# Fitting a Minibinder to a Thioredoxin Family Protein

A partner for this thioredoxin family protein from Burkholderiales faces a chemically mixed site. Nonpolar side chains and exposed backbone lie along a strand and a neighboring helix, bordered by charged groups and loops. The problem is to cover the greasy surface without leaving the polar groups around it unpaired.

Target sequence: MLVACLCAGWCRVCDGYHEVFAALREQHPDWRFVWVDIEDDAELVDDLEVETFPTLLVGRGRELLFIGPLTPQLATAQRLLTSLQDAADPPAEAGPAAKALLARLQSSC

Starting 70-residue minibinder: RRRYRERLSPEEIKELRKRVEEAYEVIKKRYGNDPDLQLALLYSRISQGISSEVRKYFIEFLEDFLEEQQ

Structure prediction before any mutation:
């Protein structure tokens, strides 16, 4: 699984995901946890419009499972990720920009 | 927090509500009744199929919708 936090350097709420990702990495050493800064990594984000920060993007390979806001709390993130592993229900109208970002993230590793 | 009522047309609100109601039934059955998780999953399911102008107010809309369900 790949989990990306889409954020900006000025977003103080996003700072909470540093600790959440550190804990999740210990629980899932085989998963990829990526920080994506919309300003520093603008070429990677490309034309994806992100309306709020933090925004989480979750993929299984090139399958987009989730893109949306999530409070930077470990228990909430754990429940989301477990739910996505067990019964993925991808966005009904997954946008091409979000799928392209996931594809670029998978290719860059 | 109630800006979507002023910024979105009644037709946009009606369409958005219809989409959210349909998705809510699926999410409630599959993922349980955690409001924080429901908000995240509803947003994820619908946000990529609506315009960026509507999406700017979508979180406010979802918060109101979920309060009505509680």
């Amino acid at each position: 699984m790949l989990v990306a936090c889409l954020c900006a350097g000025w977003c103080r709420v996003c700072d909470g995901y540093h600790e959440v990702f550190a804990a999740l990495r210990e629980q899932h050493p085989d998963w990829r946890f990526v920080w994506v800064d919309i300003e520093d990594d603008a070429e990677l984000v490309d034309d994806l419009e992100v309306e709020t920060f933090p925004t989480l993007l979750v993929g299984r390979g090139r399958e987009l499972l989730f893109i949306g806001p999530l409070t930077p709390q470990l228990a909430t993130a754990q429940r989301l990720l477990t739910s996505l592993q067990d019964a993925a229900d991808p966005p009904a109208e997954a946008g091409p920009a979000a799928k392209a970002l996931l594809a670029r993230l998978q290719s860059s590793c | 927090r109630r800006r979507y009522r002023e910024r979105l047309s009644p037709e946009e609100i009606k369409e958005l509500r219809k989409r959210v109601e349909e998705a809510y039934e699926v999410i409630k059955k599959r993922y349980g009744n955690d409001p924080d998780l429901q908000l995240a999953l509803l947003y994820s399911r619908i946000s990529q199929g609506i315009s960026s102008e509507v999406r700017k107010y979508f979180i406010e809309f979802l918060e109101d919708f979920l309060e009505e369900q509680q």

All structures and binding effects here are predictions from modelled interfaces, not measurements. Each candidate is compared with the parent sequence, the best design up to that point.

## R30K and Y43W

Binder R30 forms a salt bridge with target D89, and binder Y43 rests on target G68 and P69. Built from the parent sequence, the R30K/Y43W variant is predicted to be the weaker binder and is set aside.

K30 only grazes target D89. W43 also reaches target I67, but binder S52 loses its hydrogen bond to target E49. The larger ring may shift its neighbors, although either mutation could be responsible.

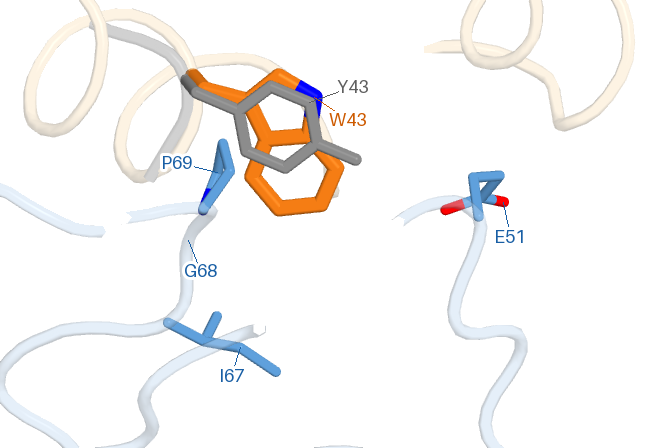
Y43W beside target I67, G68 and P69, with the old side chain gray, the new one orange and target residues blue. Each close-up shows one of several predicted models, with close polar atoms joined by dashes; a bond that most other predictions lack is treated as absent in the text.

## R30K, L41F and I59L

Binder R30 pairs with target D89, L41 lies against target F66 and L80, and I59 meets target T52 and P69. Bearing these three mutations, the binder is predicted to bind more strongly, and it becomes the parent sequence.

K30 keeps the salt bridge, F41 extends to target L84, and L59 retains only target T52. Binder Y31 gains a hydrogen bond to target S83. Fuller coverage of the nonpolar patch may help, but no mutation is isolated.

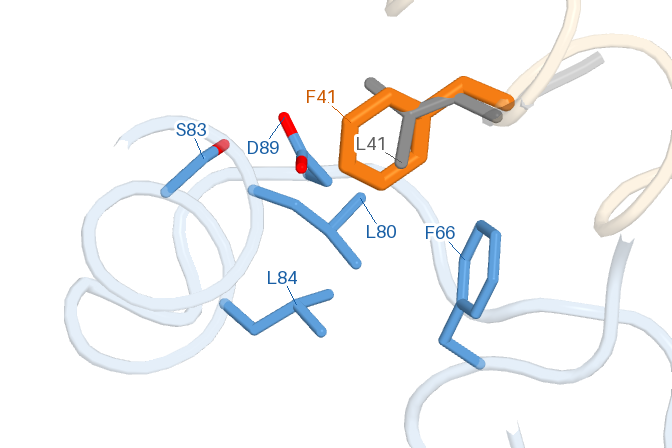
L41F among target F66, L80, S83 and L84.

## D34M, F41Y and L59A

Binder D34 pairs with target R79, F41 covers target F66, L80 and L84, and L59 touches target T52. If these mutations are made, the binder is expected to bind far worse, so the parent stands.

No reliable bound arrangement emerges. Plausible costs include a lost charge pair, a hydroxyl pushed into nonpolar surroundings and a gap left by alanine.

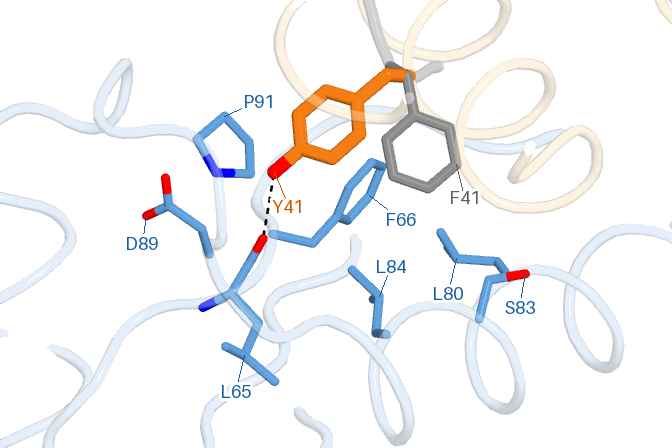
F41Y with target F66, L80, S83 and L84.

## F41W, Y43T and G49S

Binder F41 sits on the patch around target F66, Y43 covers target G68 and P69, and G49 has no lasting contact. Introduced together, the mutations produce a large predicted loss in binding and are discarded.

The model cannot place this candidate with confidence. Tryptophan may crowd the patch, while threonine probably offers too little surface to replace a ring.

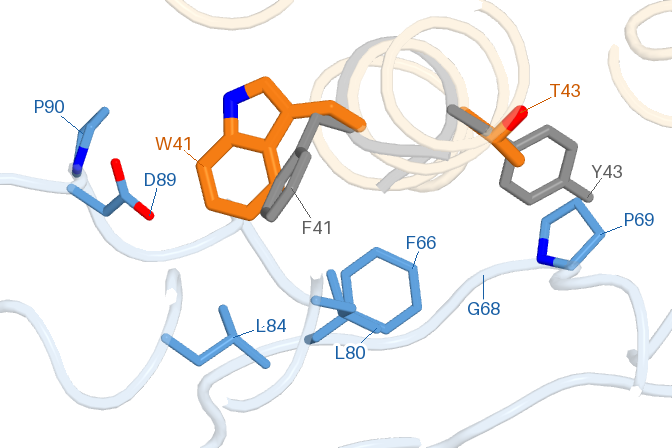
F41W and Y43T with target F66, G68, P69, L80 and L84.

## K30P, A40S and K56Y

Binder K30 pairs with target D89, A40 touches target F66, and K56 brushes target E51. With all three altered, the modelled grip loosens, and the parent is retained.

P30 loses the contact, while S40 and Y56 keep the same neighbors. Proline removes a charge and may distort its helix, and serine's hydroxyl may suit an aromatic face poorly.

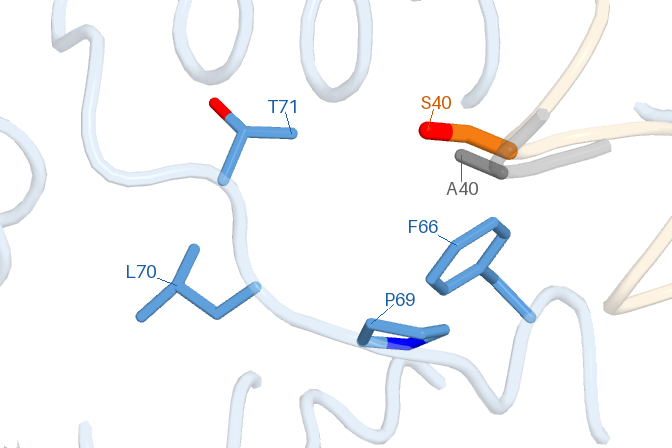
A40S near target F66, P69 and L70.

## Y31H and I50L

Binder Y31 hydrogen-bonds to target S83 and D89, while I50 makes no steady contact. The Y31H/I50L variant is the stronger binder by prediction and becomes the parent sequence.

H31 only skims target S83, and L50 stays off the target. However, binder K30 now hydrogen-bonds to that serine, and F41 settles against it. The smaller ring may let these neighbors approach.

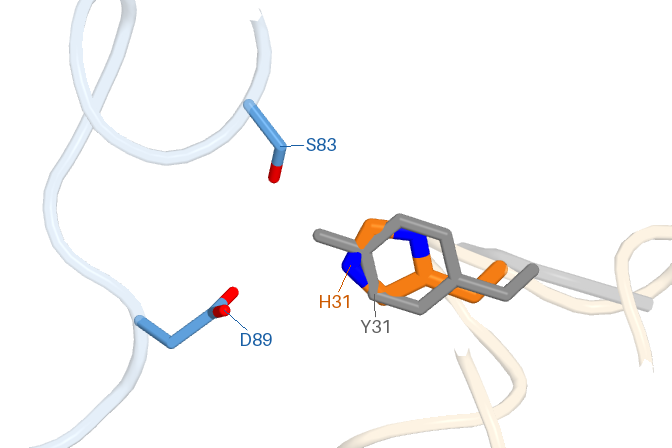
Y31H near target S83 and D89.

## L37K and S44P

Binder L37 leans on target R79 and L80. Binder S44 touches target F66 and hydrogen-bonds to the backbone of target I67. Bearing L37K and S44P, the candidate is predicted to bind far less strongly and is dropped.

Its position on the target is unresolved. Lysine would put a positive charge beside arginine, and proline would remove a hydroxyl and strain the central helix. Either could suffice.

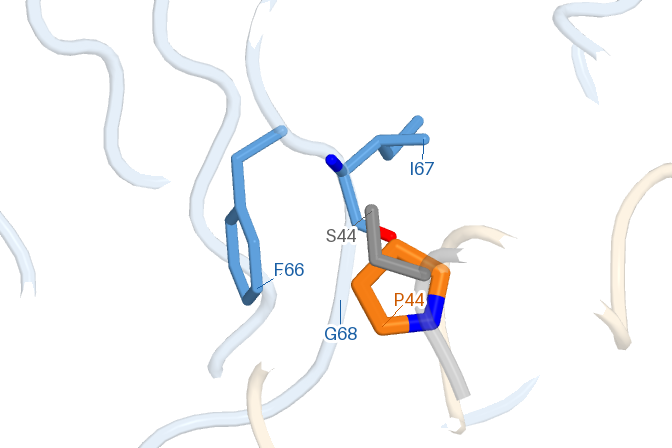
S44P, laid onto the earlier design's pose, with target F66, I67 and G68.

## R45E and G49Y

Binder R45 lightly touches target P91, A92 and E93, and G49 also brushes that glutamate. If both are replaced, predicted binding is worse, and the parent stays.

The new side chains make only glancing contact. Binder Q48 gains a hydrogen bond to the backbone of target G95, but K30 and F41 lose their interactions with target S83. Charge reversal beside an acidic loop is a possible cause.

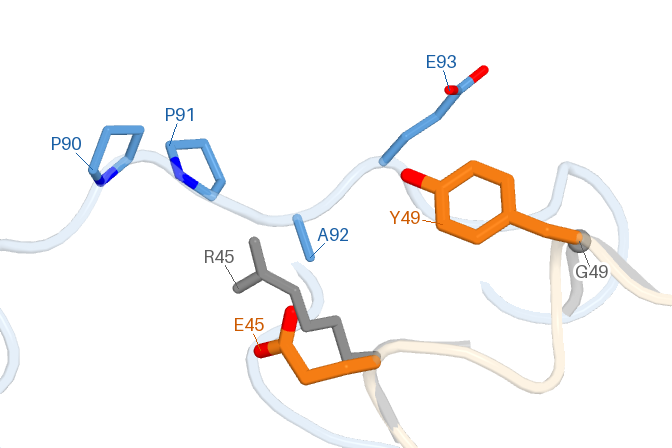
R45E and G49Y beside target P90, P91, A92 and E93.

## H31F and F41M

Binder H31 skims target S83, while F41 contacts target F66, L80, S83 and L84. The two mutations produce essentially no net change in computed binding and are not carried forward.

F31 lies more firmly against target S83, M41 keeps target F66 and L84, and binder K30 loses its hydrogen bond to the serine. Gains and losses may cancel, and a flexible nonpolar chain appears acceptable at position 41.

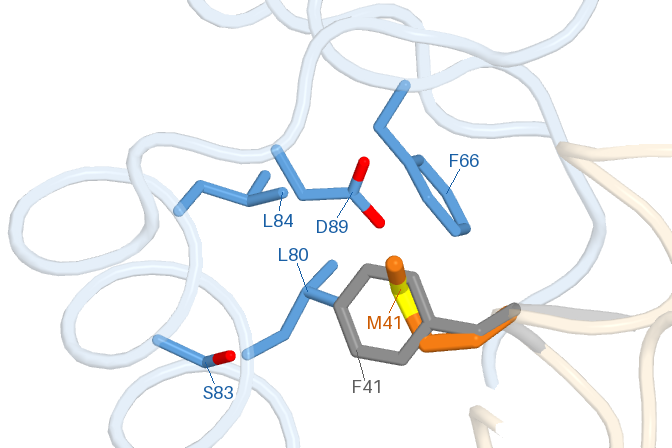
F41M among target F66, L80, S83 and L84.

## D36E and L42T

Binder D36 just reaches target T76 and R79, and L42 has no regular partner on the target. Altered by D36E and L42T, the binder has a tighter predicted grip and becomes the parent sequence.

E36 rests against target T76, hydrogen-bonds to it and forms a salt bridge with target R79. Its extra methylene probably brings the carboxylate within range. T42 makes no steady contact, but binder R19 gains a salt bridge to target E93, so the credit may be shared.

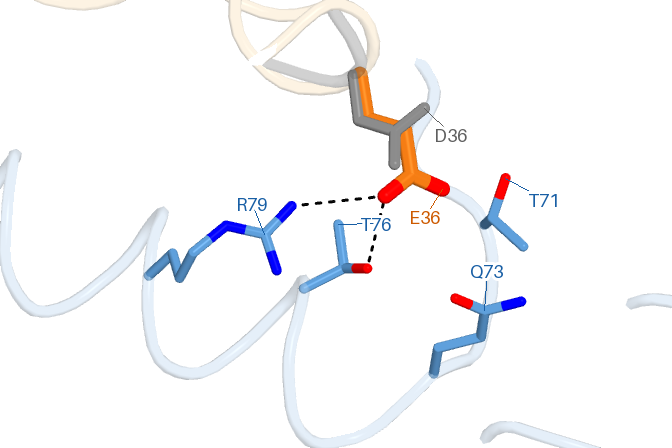
D36E near target T71, Q73, T76 and R79.

## E11A, R19M and F41L

Binder E11 lies outside the interface, R19 pairs with target E93, and F41 covers the nonpolar patch. By prediction, this variant is neither clearly stronger nor weaker, and the parent remains.

Neither A11 nor M19 engages the target, and L41 keeps only target F66 and L80. The salt bridge thus looks dispensable here, and nonpolar character at position 41 may matter more than aromaticity.

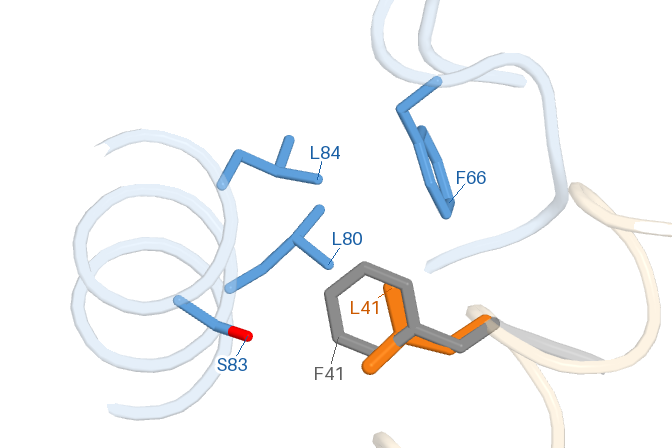
F41L among target F66, L80, S83 and L84.

## Q48N, R55N and K56N

Binder Q48 touches target I67, R55 forms salt bridges with target E49 and E51, and K56 brushes the latter. Bearing asparagine at all three positions, the binder is expected to bind far less strongly and is not kept.

N48 shifts to target A94 and G95, bonding to the glycine's backbone. N55 and N56 still touch target E51, but the salt bridges vanish. Removing positive charge opposite these acids is the likeliest cost.

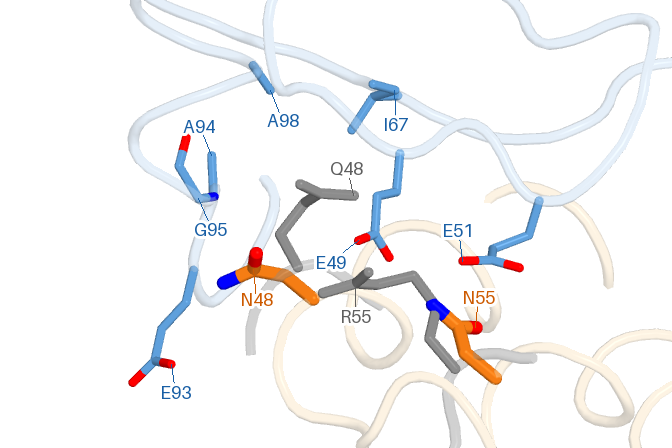
Q48N and R55N with target E49, E51, I67, A94 and G95.

## A40G, Y43S and G49N

Binder A40 meets target F66, Y43 covers target G68 and P69, and G49 grazes target E93. If these mutations are made, modelled binding is far worse, leaving the parent in place.

G40 makes only faint contacts, S43 retains target P69, and N49 lies against target E93. Binder L39 reaches target P69 and R45 pairs with target D89, but R19, K30 and E36 each lose an interaction. Shrinking the central side chains probably lets the helix settle differently.

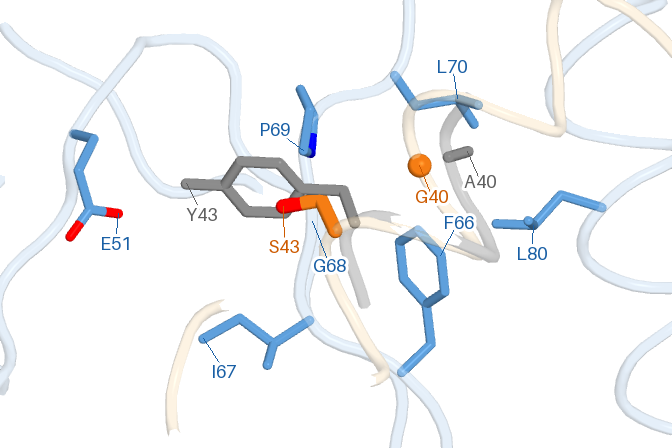
Y43S and A40G with target F66, I67, G68 and P69.

## E6R and I27V

Neither binder E6 nor I27 contacts the target steadily. Introduced into the parent sequence, E6R and I27V produce a predicted gain in binding, and both are carried forward.

The replacements also stay off the target, so contacts do not explain the result. An effect on the binder's own fold or overall charge is possible.

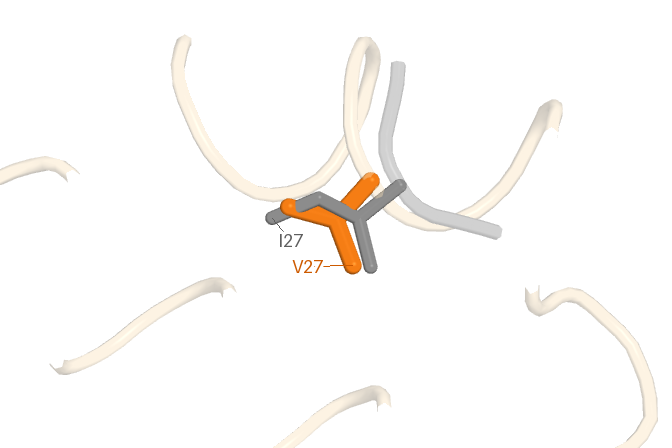
I27V, with no target residue close enough to be drawn.

## R7M and Y43W

Binder R7 sits outside the interface, and Y43 rests on target G68 and P69. With both altered, the computed grip loosens greatly, and the parent is kept.

M7 finds no partner on the target. W43 again adds target I67, while binder R19 loses its bridge to target E93. Since that bridge seemed dispensable earlier, its loss may simply signal a shifted fit.

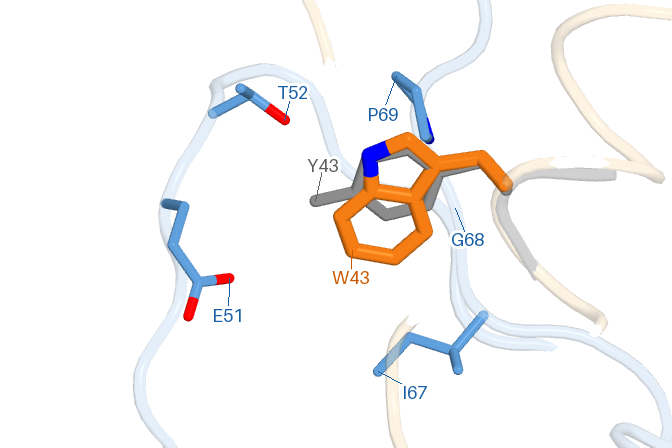
Y43W near target E51, I67, G68 and P69.

## Y43W and G49S

Binder Y43 covers target G68 and P69, and G49 lightly touches target E93. The Y43W/G49S variant is predicted to be by far the weaker binder and is set aside.

W43 reaches target I67 as binder Q48 loses it. Both S49 and R19 lose touch with target E93. Tryptophan at position 43 accompanies a predicted loss with each companion mutation, suggesting that it is too bulky, although it is never tested alone.

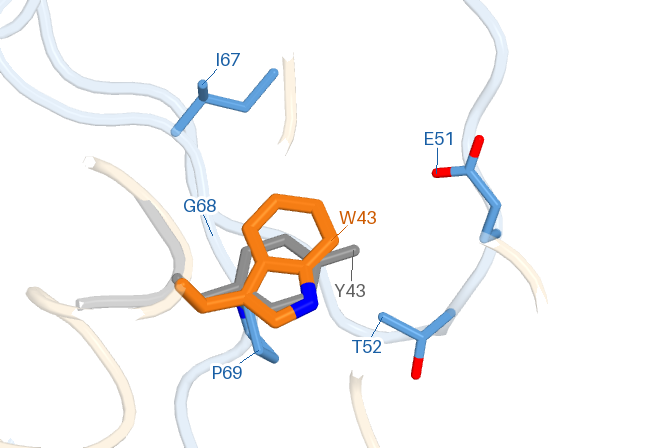
Y43W beside target T52, I67, G68 and P69.

## E11A and E67A

Binder E11 and E67 have no lasting contact with the target. Bearing both mutations, the binder has about the same predicted strength, so the parent stands.

The alanines likewise stay clear of the target, suggesting that these charges contribute little to recognition.

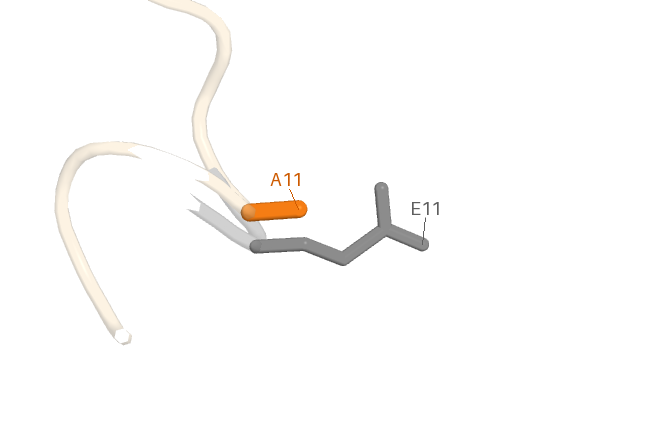
E11A, with no target residue near enough to be drawn.

## The resulting design

The best design carries E6R, I27V, R30K, Y31H, D36E, L41F, L42T, I50L and I59L. It is predicted to bind far better than the starting design, with a confidently modelled interface.

Final sequence: RRRYRRRLSPEEIKELRKRVEEAYEVVKKKHGNDPELQLAFTYSRISQGLSSEVRKYFLEFLEDFLEEQQ

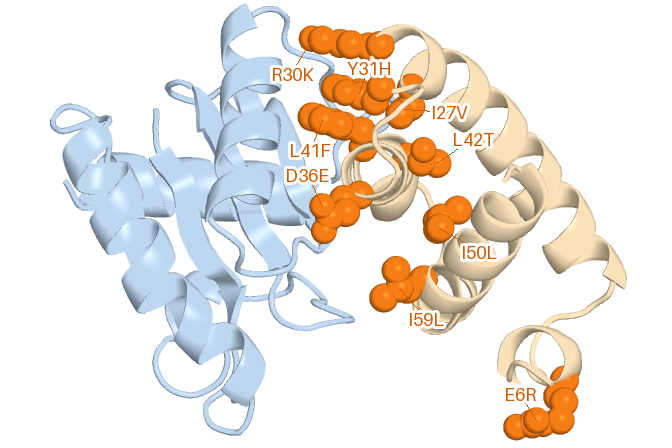
The final complex, with the target pale blue, the binder pale orange and side chains that differ from the start as orange spheres.

## What the target favors

The predictions favor a central helix presenting nonpolar L37, A40 and F41 to the patch around target F66, L80 and L84. Leucine and methionine also appear acceptable at binder position 41. Binder Y43 suits target G68 and P69, S44 supplies a hydrogen bond to the backbone of target I67, and Q48 lies against that same residue.

At the rim, they favor complementary charge with enough reach: binder D34 and E36 opposite target R79, and R55 opposite target E49 and E51. Binder K30 and H31 offer hydrogen bonds to target S83, while R45 meets the acidic loop at target A92.

Changes to avoid include tyrosine or tryptophan at binder position 41, tryptophan or small polar residues at 43, proline at 30 or 44, lysine at 37 and loss of positive charge at 45 or 55. Each appears only alongside other mutations, so these cautions remain inferences.